# A nanobody against a clostridial acyl carrier protein

A serine within an Asp-Ser-Leu motif marks this site on the target, an acyl carrier protein from Clostridia. In this family, that serine normally bears the phosphopantetheine arm that carries acyl chains. The binder is a nanobody (VHH). All structures and binding outcomes here are computed, with no measurement behind them.

Target sequence: MVGIKGVIQLPESIFAKIKPVLEEQFIFEGELTLKTRFLEDLGADSLDIVQLLSDLEDMFDIKMPPEDLVNIQTVGDIVDYIARHTSPAQ

Starting nanobody: QVQLQESGGGLVQAGGSLRLSCAASGSFINIIVMGWYRQAPGKQRELVAAINDGGRLRYANSVKGRFTISRDNAANTVYLQMNSLKPEDTAVYYCNVLVLLPGGRLYEYWGQGTQVTVSS

The two are predicted to dock like this:
């Protein structure tokens, strides 16, 4: 029975890995959540986004081209993107 | 479409300096970020430095105090002044630009890369 530690990463596990990266990069009052918005809540500019994408690509060993990310507004959106691109079979 | 012209790589002794240049051209250019990445053999490509259209800067920790990025917006050209070079700076350096197109779409363009080799 091998279902306990599968290769599929749950959104909560991905968020737990991302949260320290966001906390180091951004000064944000309150608690970061999946609903936190990059522009409106974190004040992210173009360089913040470039740096974050570079870090996440390295951390999860995936490609995150900006043209795929045009509709990303929240931390949850990034988590969902990563979950879809790190699933081993699908 | 955007074309990138890189120059300035080469072989240099440890402690030496090089200056990389990358000029961007095209029929429509709204370049919001220009920057440099590098890739050493067997490693993933890493961000070295970036500068946006407002002049804000970022550097990798490994190059802070040694490398300086600058941008000539009128010429759509980005420069990387690399001082106090170390053998661990040896890599292919890639120019990268992030372009904002009409309709709010972002596109990323990469140069062909230029080799920087730092001998001990």
């Amino acid at each position: 029975m091998v279902g306990i530690k599968g290769v599929i990463q749950l959104p909560e596990s991905i968020f737990a890995k991302i949260k320290p990266v966001l906390e180091e990069q951004f000064i944000f009052e309150g608690e970061l959540t999946l609903k936190t918005r990059f522009l409106e809540d974190l004040g992210a500019d173009s360089l913040d986004i470039v740096q974050l994408l570079s870090d996440l690509e390295d951390m999860f060993d995936i490609k995150m081209p900006p043209e795929d990310l045009v509709n990303i507004q929240t931390v949850g959106d990034i988590v969902d993107y990563i979950a879809r691109h790190t699933s081993p079979a699908q | 479409q955007v074309q990138l012209q890189e120059s300035g790589g080469g072989l240099v002794q440890a402690g030496g300096s090089l200056r990389l240049s990358c000029a961007a051209s095209g029929s429509f250019i709204n370049i919001i970020v220009m920057g440099w990445y590098r890739q050493a053999p067997g490693k993933q490509r890493e961000l070295v430095a970036a500068i946006n259209d407002g002049g804000r800067l970022r550097y990798a920790n490994s190059v802070k105090g040694r490398f300086t990025i600058s941008r000539d917006n009128a010429a759509n050209t980005v420069y990387l002044q690399m001082n106090s070079l170390k053998p661990e700076d040896t890599a292919v350096y890639y120019c990268n630009v992030l372009v904002l197109l009409p309709g709010g779409r972002l596109y990323e363009y990469w140069g062909q890369g230029t080799q920087v080799t730092v001998s001990s």

Residues are numbered sequentially along each chain, without an antibody numbering scheme. In the starting model, the binder's CDR1 and CDR2 meet a helix that begins at target Ser46, while CDR3 reaches target Pro66. Each design mutates the current lead, initially the starting nanobody, and is compared with it.

## CDR2 at the start of the helix

The N52S/R56Y variant is predicted to be a weaker binder. In the lead, binder Asn52 hydrogen-bonds to target Ser46, binder Arg56 forms a salt bridge with target Asp45, and both lie against target Leu47. Serine has less reach and tyrosine lacks the charge, but the variant has no reliable pose, and neither mutation can be singled out.

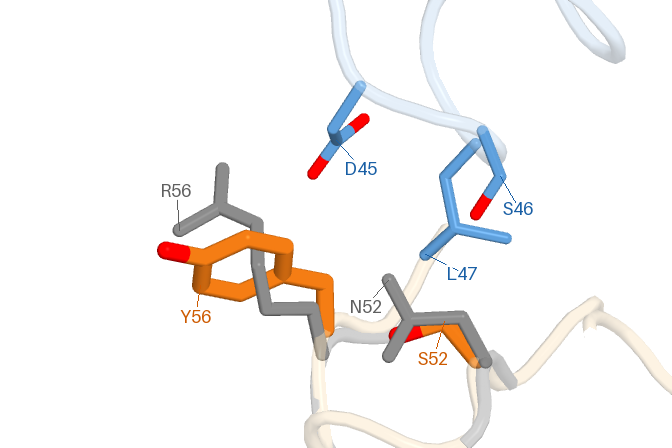
N52S/R56Y laid onto the earlier pose near target Asp45, Ser46 and Leu47, with old side chains gray, new ones orange and target residues blue. Here and below, any dashes link polar atoms that lie close in one sampled model; the text goes by what most predictions agree on, which may be fewer bonds.

I51M/R56L is expected to lower affinity. Binder Ile51 only grazes target Leu47, whereas leucine at 56 cannot replace the salt bridge to target Asp45. Losing that charge is a plausible cause, although the mutations come together and the model cannot place this variant with confidence.

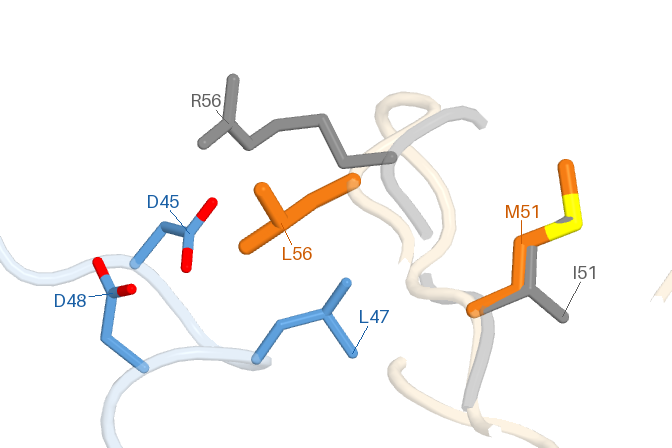
I51M/R56L superimposed on the earlier pose, beside target Asp45, Leu47 and Asp48.

## CDR3 around target Pro66

Relative to the current lead, E108D lowers predicted affinity. Binder Glu108 rests against target Pro66, and aspartate keeps its charge on a side chain one carbon shorter. No dependable pose emerges to explain the loss.

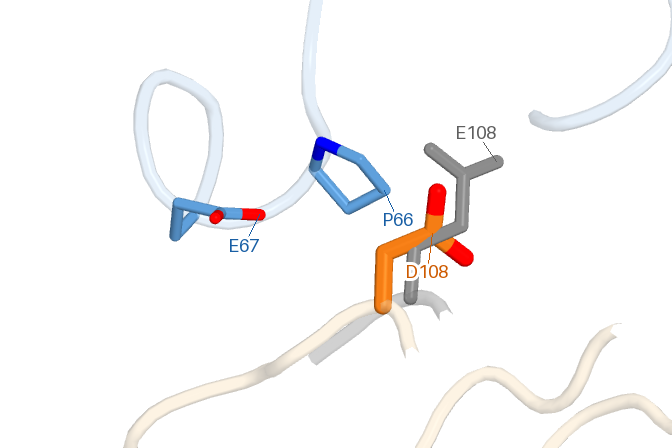
E108D with target Pro66 and Glu67.

With L98W, the predicted hold on the target is tighter. Binder Leu98 contacts only target Pro66, whereas tryptophan also reaches target Ile49, Val50 and Leu53. Its broad ring probably buries a hydrophobic patch that leucine is too small to cover. This design becomes the current lead.

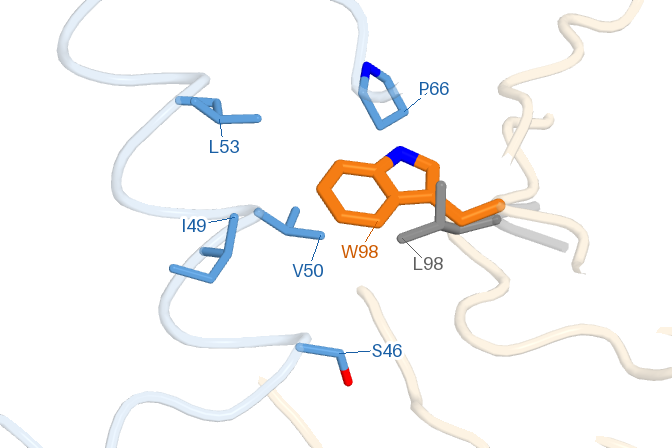
L98W among target Ser46, Ile49, Val50, Leu53 and Pro66.

Modelled on this new lead, E108D seems to make no difference to binding. Both acids pack against target Pro66 and sit near the like charge of target Glu67, though aspartate loses a backbone hydrogen bond to the latter. The contrast with the earlier result suggests that Trp98 makes the interface more forgiving. The mutation is not retained.

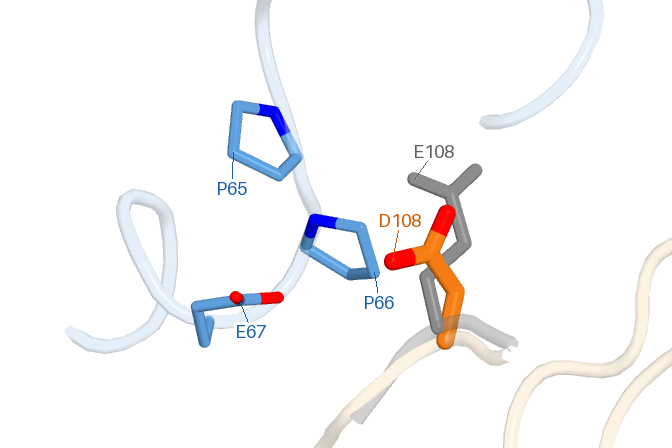
E108D next to target Pro65, Pro66 and Glu67.

Y107S is expected to leave affinity intact. Binder Tyr107 lies against target Glu67, and serine keeps that contact while adding a hydrogen bond. The aromatic ring appears dispensable, and the lead is unchanged.

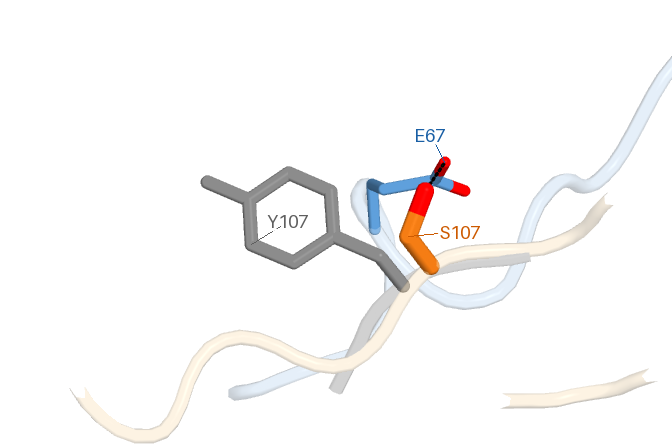
Y107S beside target Glu67.

R105I/E108D keeps predicted affinity near that of the lead. Binder Arg105 merely brushes target Glu67, and isoleucine makes no consistent contact, so there seems little to lose. Asp108 behaves as it does alone, and neither mutation is kept.

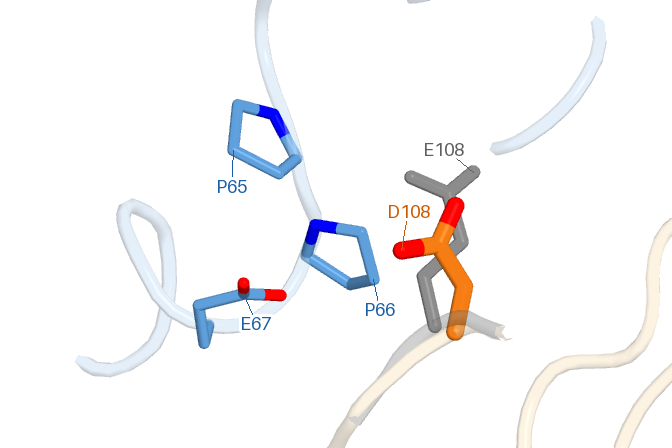
The E108D mutation of this design, with target Pro65, Pro66 and Glu67.

L106I/E108D tightens the modelled hold on the target. Binder Leu106 makes glancing contact with target Pro66 and Glu67, whereas isoleucine, which branches closer to the backbone, settles against the proline ring. Asp108 again stays on Pro66 without the backbone hydrogen bond. Since E108D alone is neutral on this lead, the gain probably comes from Ile106 or from the pairing, but L106I is not tested separately. Both mutations enter the current lead.

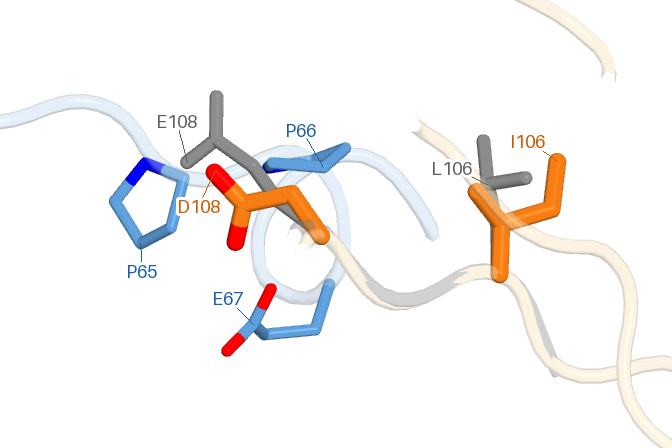
L106I/E108D alongside target Pro65, Pro66 and Glu67.

## The face of the helix

The R58L variant is a stronger binder in the prediction. Binder Arg58 forms a salt bridge with target Asp48 and packs against target Gln51. Leucine keeps only the packing, and the binder's framework Leu47 also loses its contact with Gln51. The contacts alone do not explain the gain, although a salt bridge does not always repay the cost of stripping water from its charges. R58L is carried forward.

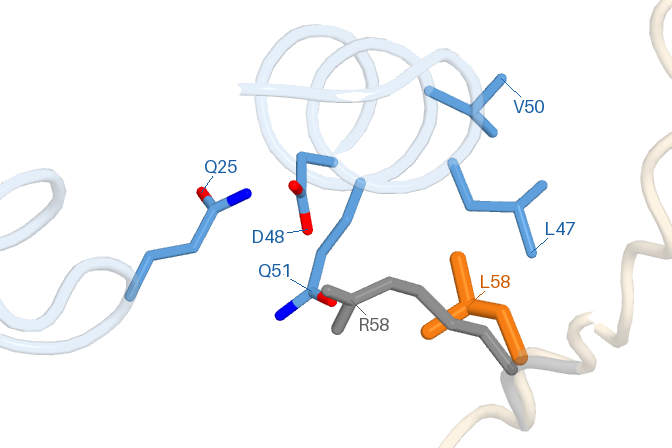
R58L with target Gln25, Leu47, Asp48, Val50 and Gln51.

W98K is expected to lower affinity sharply. Of the patch covered by binder Trp98, lysine retains only target Val50, giving up Ile49, Leu53 and Pro66. A slender, charged side chain seems poorly suited to this broad nonpolar surface.

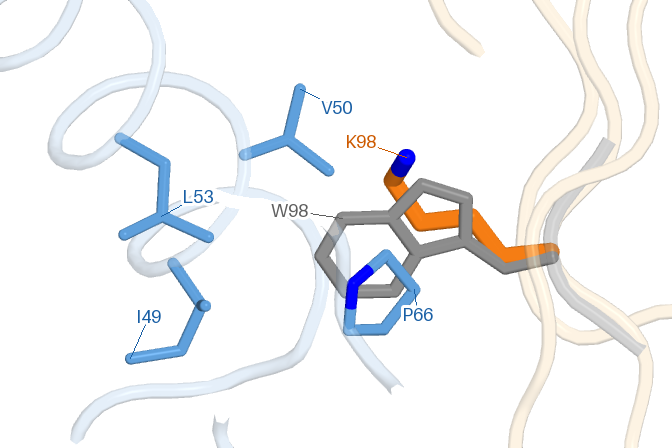
W98K facing target Ile49, Val50, Leu53 and Pro66.

Against the current lead, V33A/R56Y causes a large fall in predicted affinity. Binder Val33 packs against target Leu47 and Val50, and binder Arg56 now pairs with both target Asp45 and Asp48. Alanine offers less nonpolar surface and tyrosine no charge. The variant has no reliable pose, and either mutation or both could be responsible.

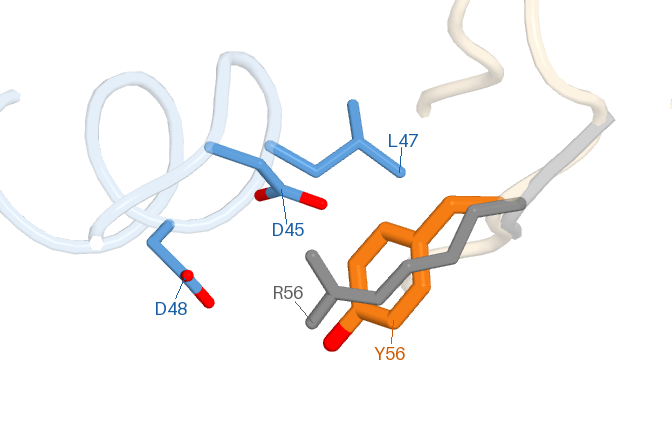
The R56Y mutation of this design, laid onto the earlier pose near target Asp45, Leu47 and Asp48.

## Around target Leu47 and Glu67

L57M leaves the predicted hold neither tighter nor looser. Leucine and methionine at this binder position both skim target Leu47, so the exchange probably matters little to the interface. It is not adopted.

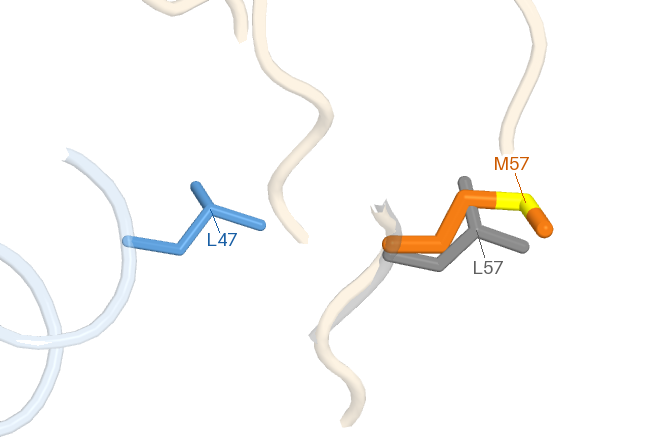
L57M near target Leu47.

The Y107F variant, modelled with the target, appears no different as a binder. Phenylalanine lies against target Glu67 just as tyrosine does, suggesting that the hydroxyl contributes little. The lead keeps Tyr107.

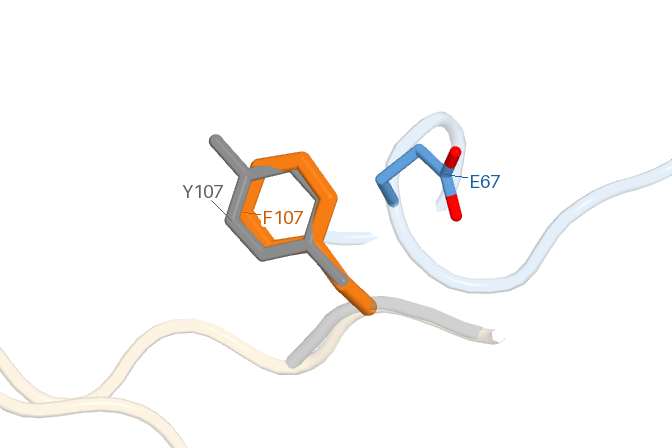
Y107F beside target Glu67.

N52Y is expected to weaken binding greatly. The small amide of binder Asn52 hydrogen-bonds to target Ser46 while fitting against target Leu47. A tyrosine ring is probably too large to do the same, though no trustworthy pose is available to confirm this.

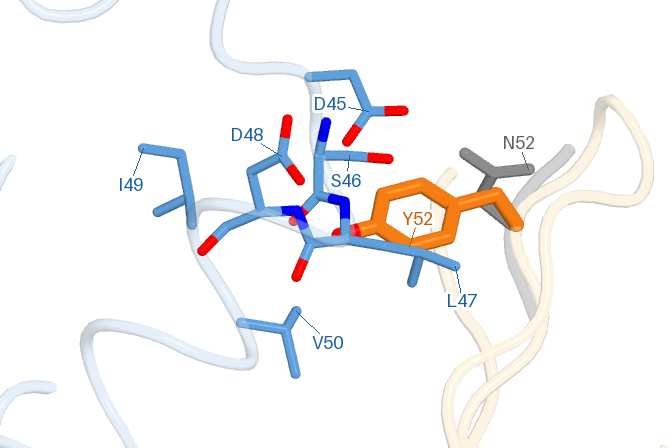
N52Y superimposed on the earlier pose, with target Asp45 through Val50.

Compared with the lead, I51V/D108S holds predicted affinity level. Binder Val51 grazes target Leu47 as isoleucine does. Binder Ser108 keeps the Pro66 packing and the backbone hydrogen bond to target Glu67 that Asp108 makes in this lead, and exchanges the like-charge approach for a further hydrogen bond. This apparently favorable chemistry brings no net gain for the pair, which is set aside.

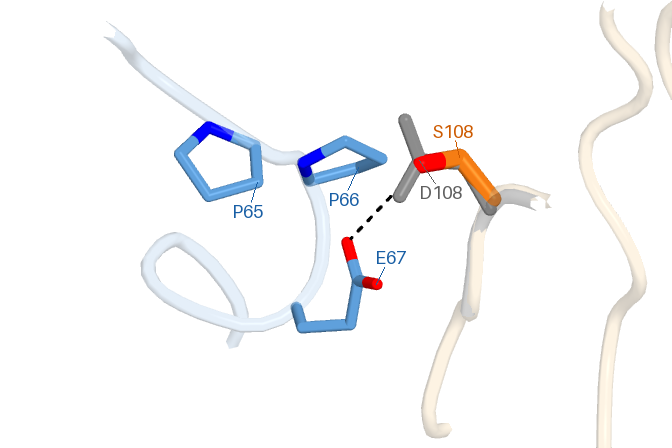
The D108S mutation of this design, with target Pro65, Pro66 and Glu67.

With V33F, the predicted hold is much looser. Binder Val33 sits against target Leu47 and Val50, and the phenylalanine variant cannot be placed with confidence. The space may be too confined for a ring. Together with the earlier design containing alanine, this is consistent with a preference for valine's size, although only V33F isolates the position.

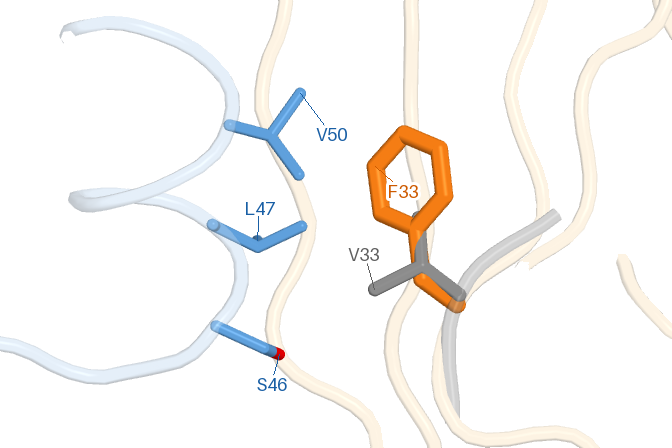
V33F near target Ser46, Leu47 and Val50.

The L58N variant is predicted to bind more weakly. Where binder Leu58 packs against target Gln51, asparagine hydrogen-bonds to it and contacts target Leu47. Binder Val33 shifts from target Leu47 to Ser46, and the binder's own Leu47 regains Gln51. Since leucine outperforms both arginine and asparagine, position 58 appears to favor nonpolar packing over polar bonds.

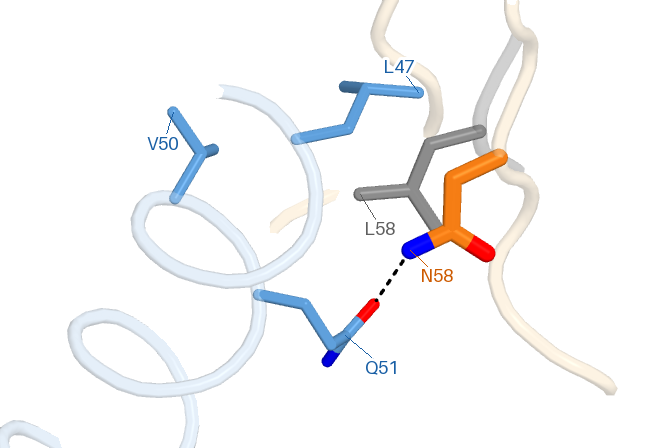
L58N with target Leu47, Val50 and Gln51.

Y107K is expected to leave affinity about where it is. Lysine replaces the binder's packing against target Glu67 with a salt bridge. As with serine and phenylalanine, the change seems to matter little, perhaps because this edge of the interface remains exposed to water. It is not retained.

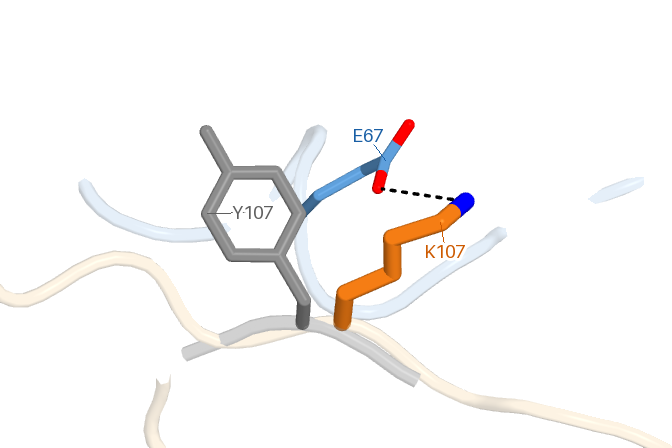
Y107K beside target Glu67.

## The assembled interface

The best design overall is R58L/L98W/L106I/E108D, which is predicted to bind far better than the starting nanobody. Its interface is modelled with moderate confidence. The binder's framework also takes part: its Gln44 hydrogen-bonds to target Asp61, its Leu47 packs against target Val50 and Ser54, and its Arg45 lies near the like charge of target Lys63.

Final nanobody: QVQLQESGGGLVQAGGSLRLSCAASGSFINIIVMGWYRQAPGKQRELVAAINDGGRLLYANSVKGRFTISRDNAANTVYLQMNSLKPEDTAVYYCNVWVLLPGGRIYDYWGQGTQVTVSS

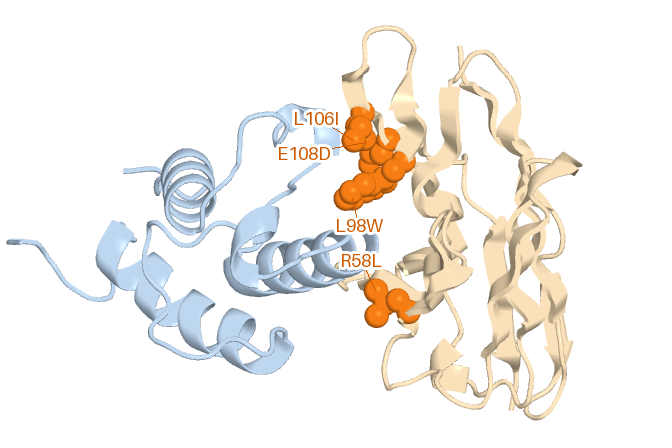
The whole final complex, with the target pale blue, the binder pale orange and the side chains that differ from the start as orange spheres.

## What the target wants from a binder

The predictions favor a large aromatic side chain at binder position 98, covering target Ile49, Val50, Leu53 and Pro66. They also favor leucine at 58 against target Gln51, and isoleucine at 106 against Pro66, the latter tested only alongside Asp108.

At the start of the helix, they favor keeping compact Val33 against target Leu47 and Val50, and the small amide of Asn52 bonded to target Ser46. Arg56 is best left paired with target Asp45 and Asp48, although it is only ever replaced together with another residue. Binder positions 51, 57, 105 and 107 appear tolerant, as does 108 once Trp98 is present.

The modelled results argue against aromatic rings at 33 or 52, lysine at 98, and charged or polar residues at 58. Added hydrogen bonds or salt bridges to target Glu67 bring no predicted gain, and the clearest improvements come from nonpolar side chains that fit the target's surface.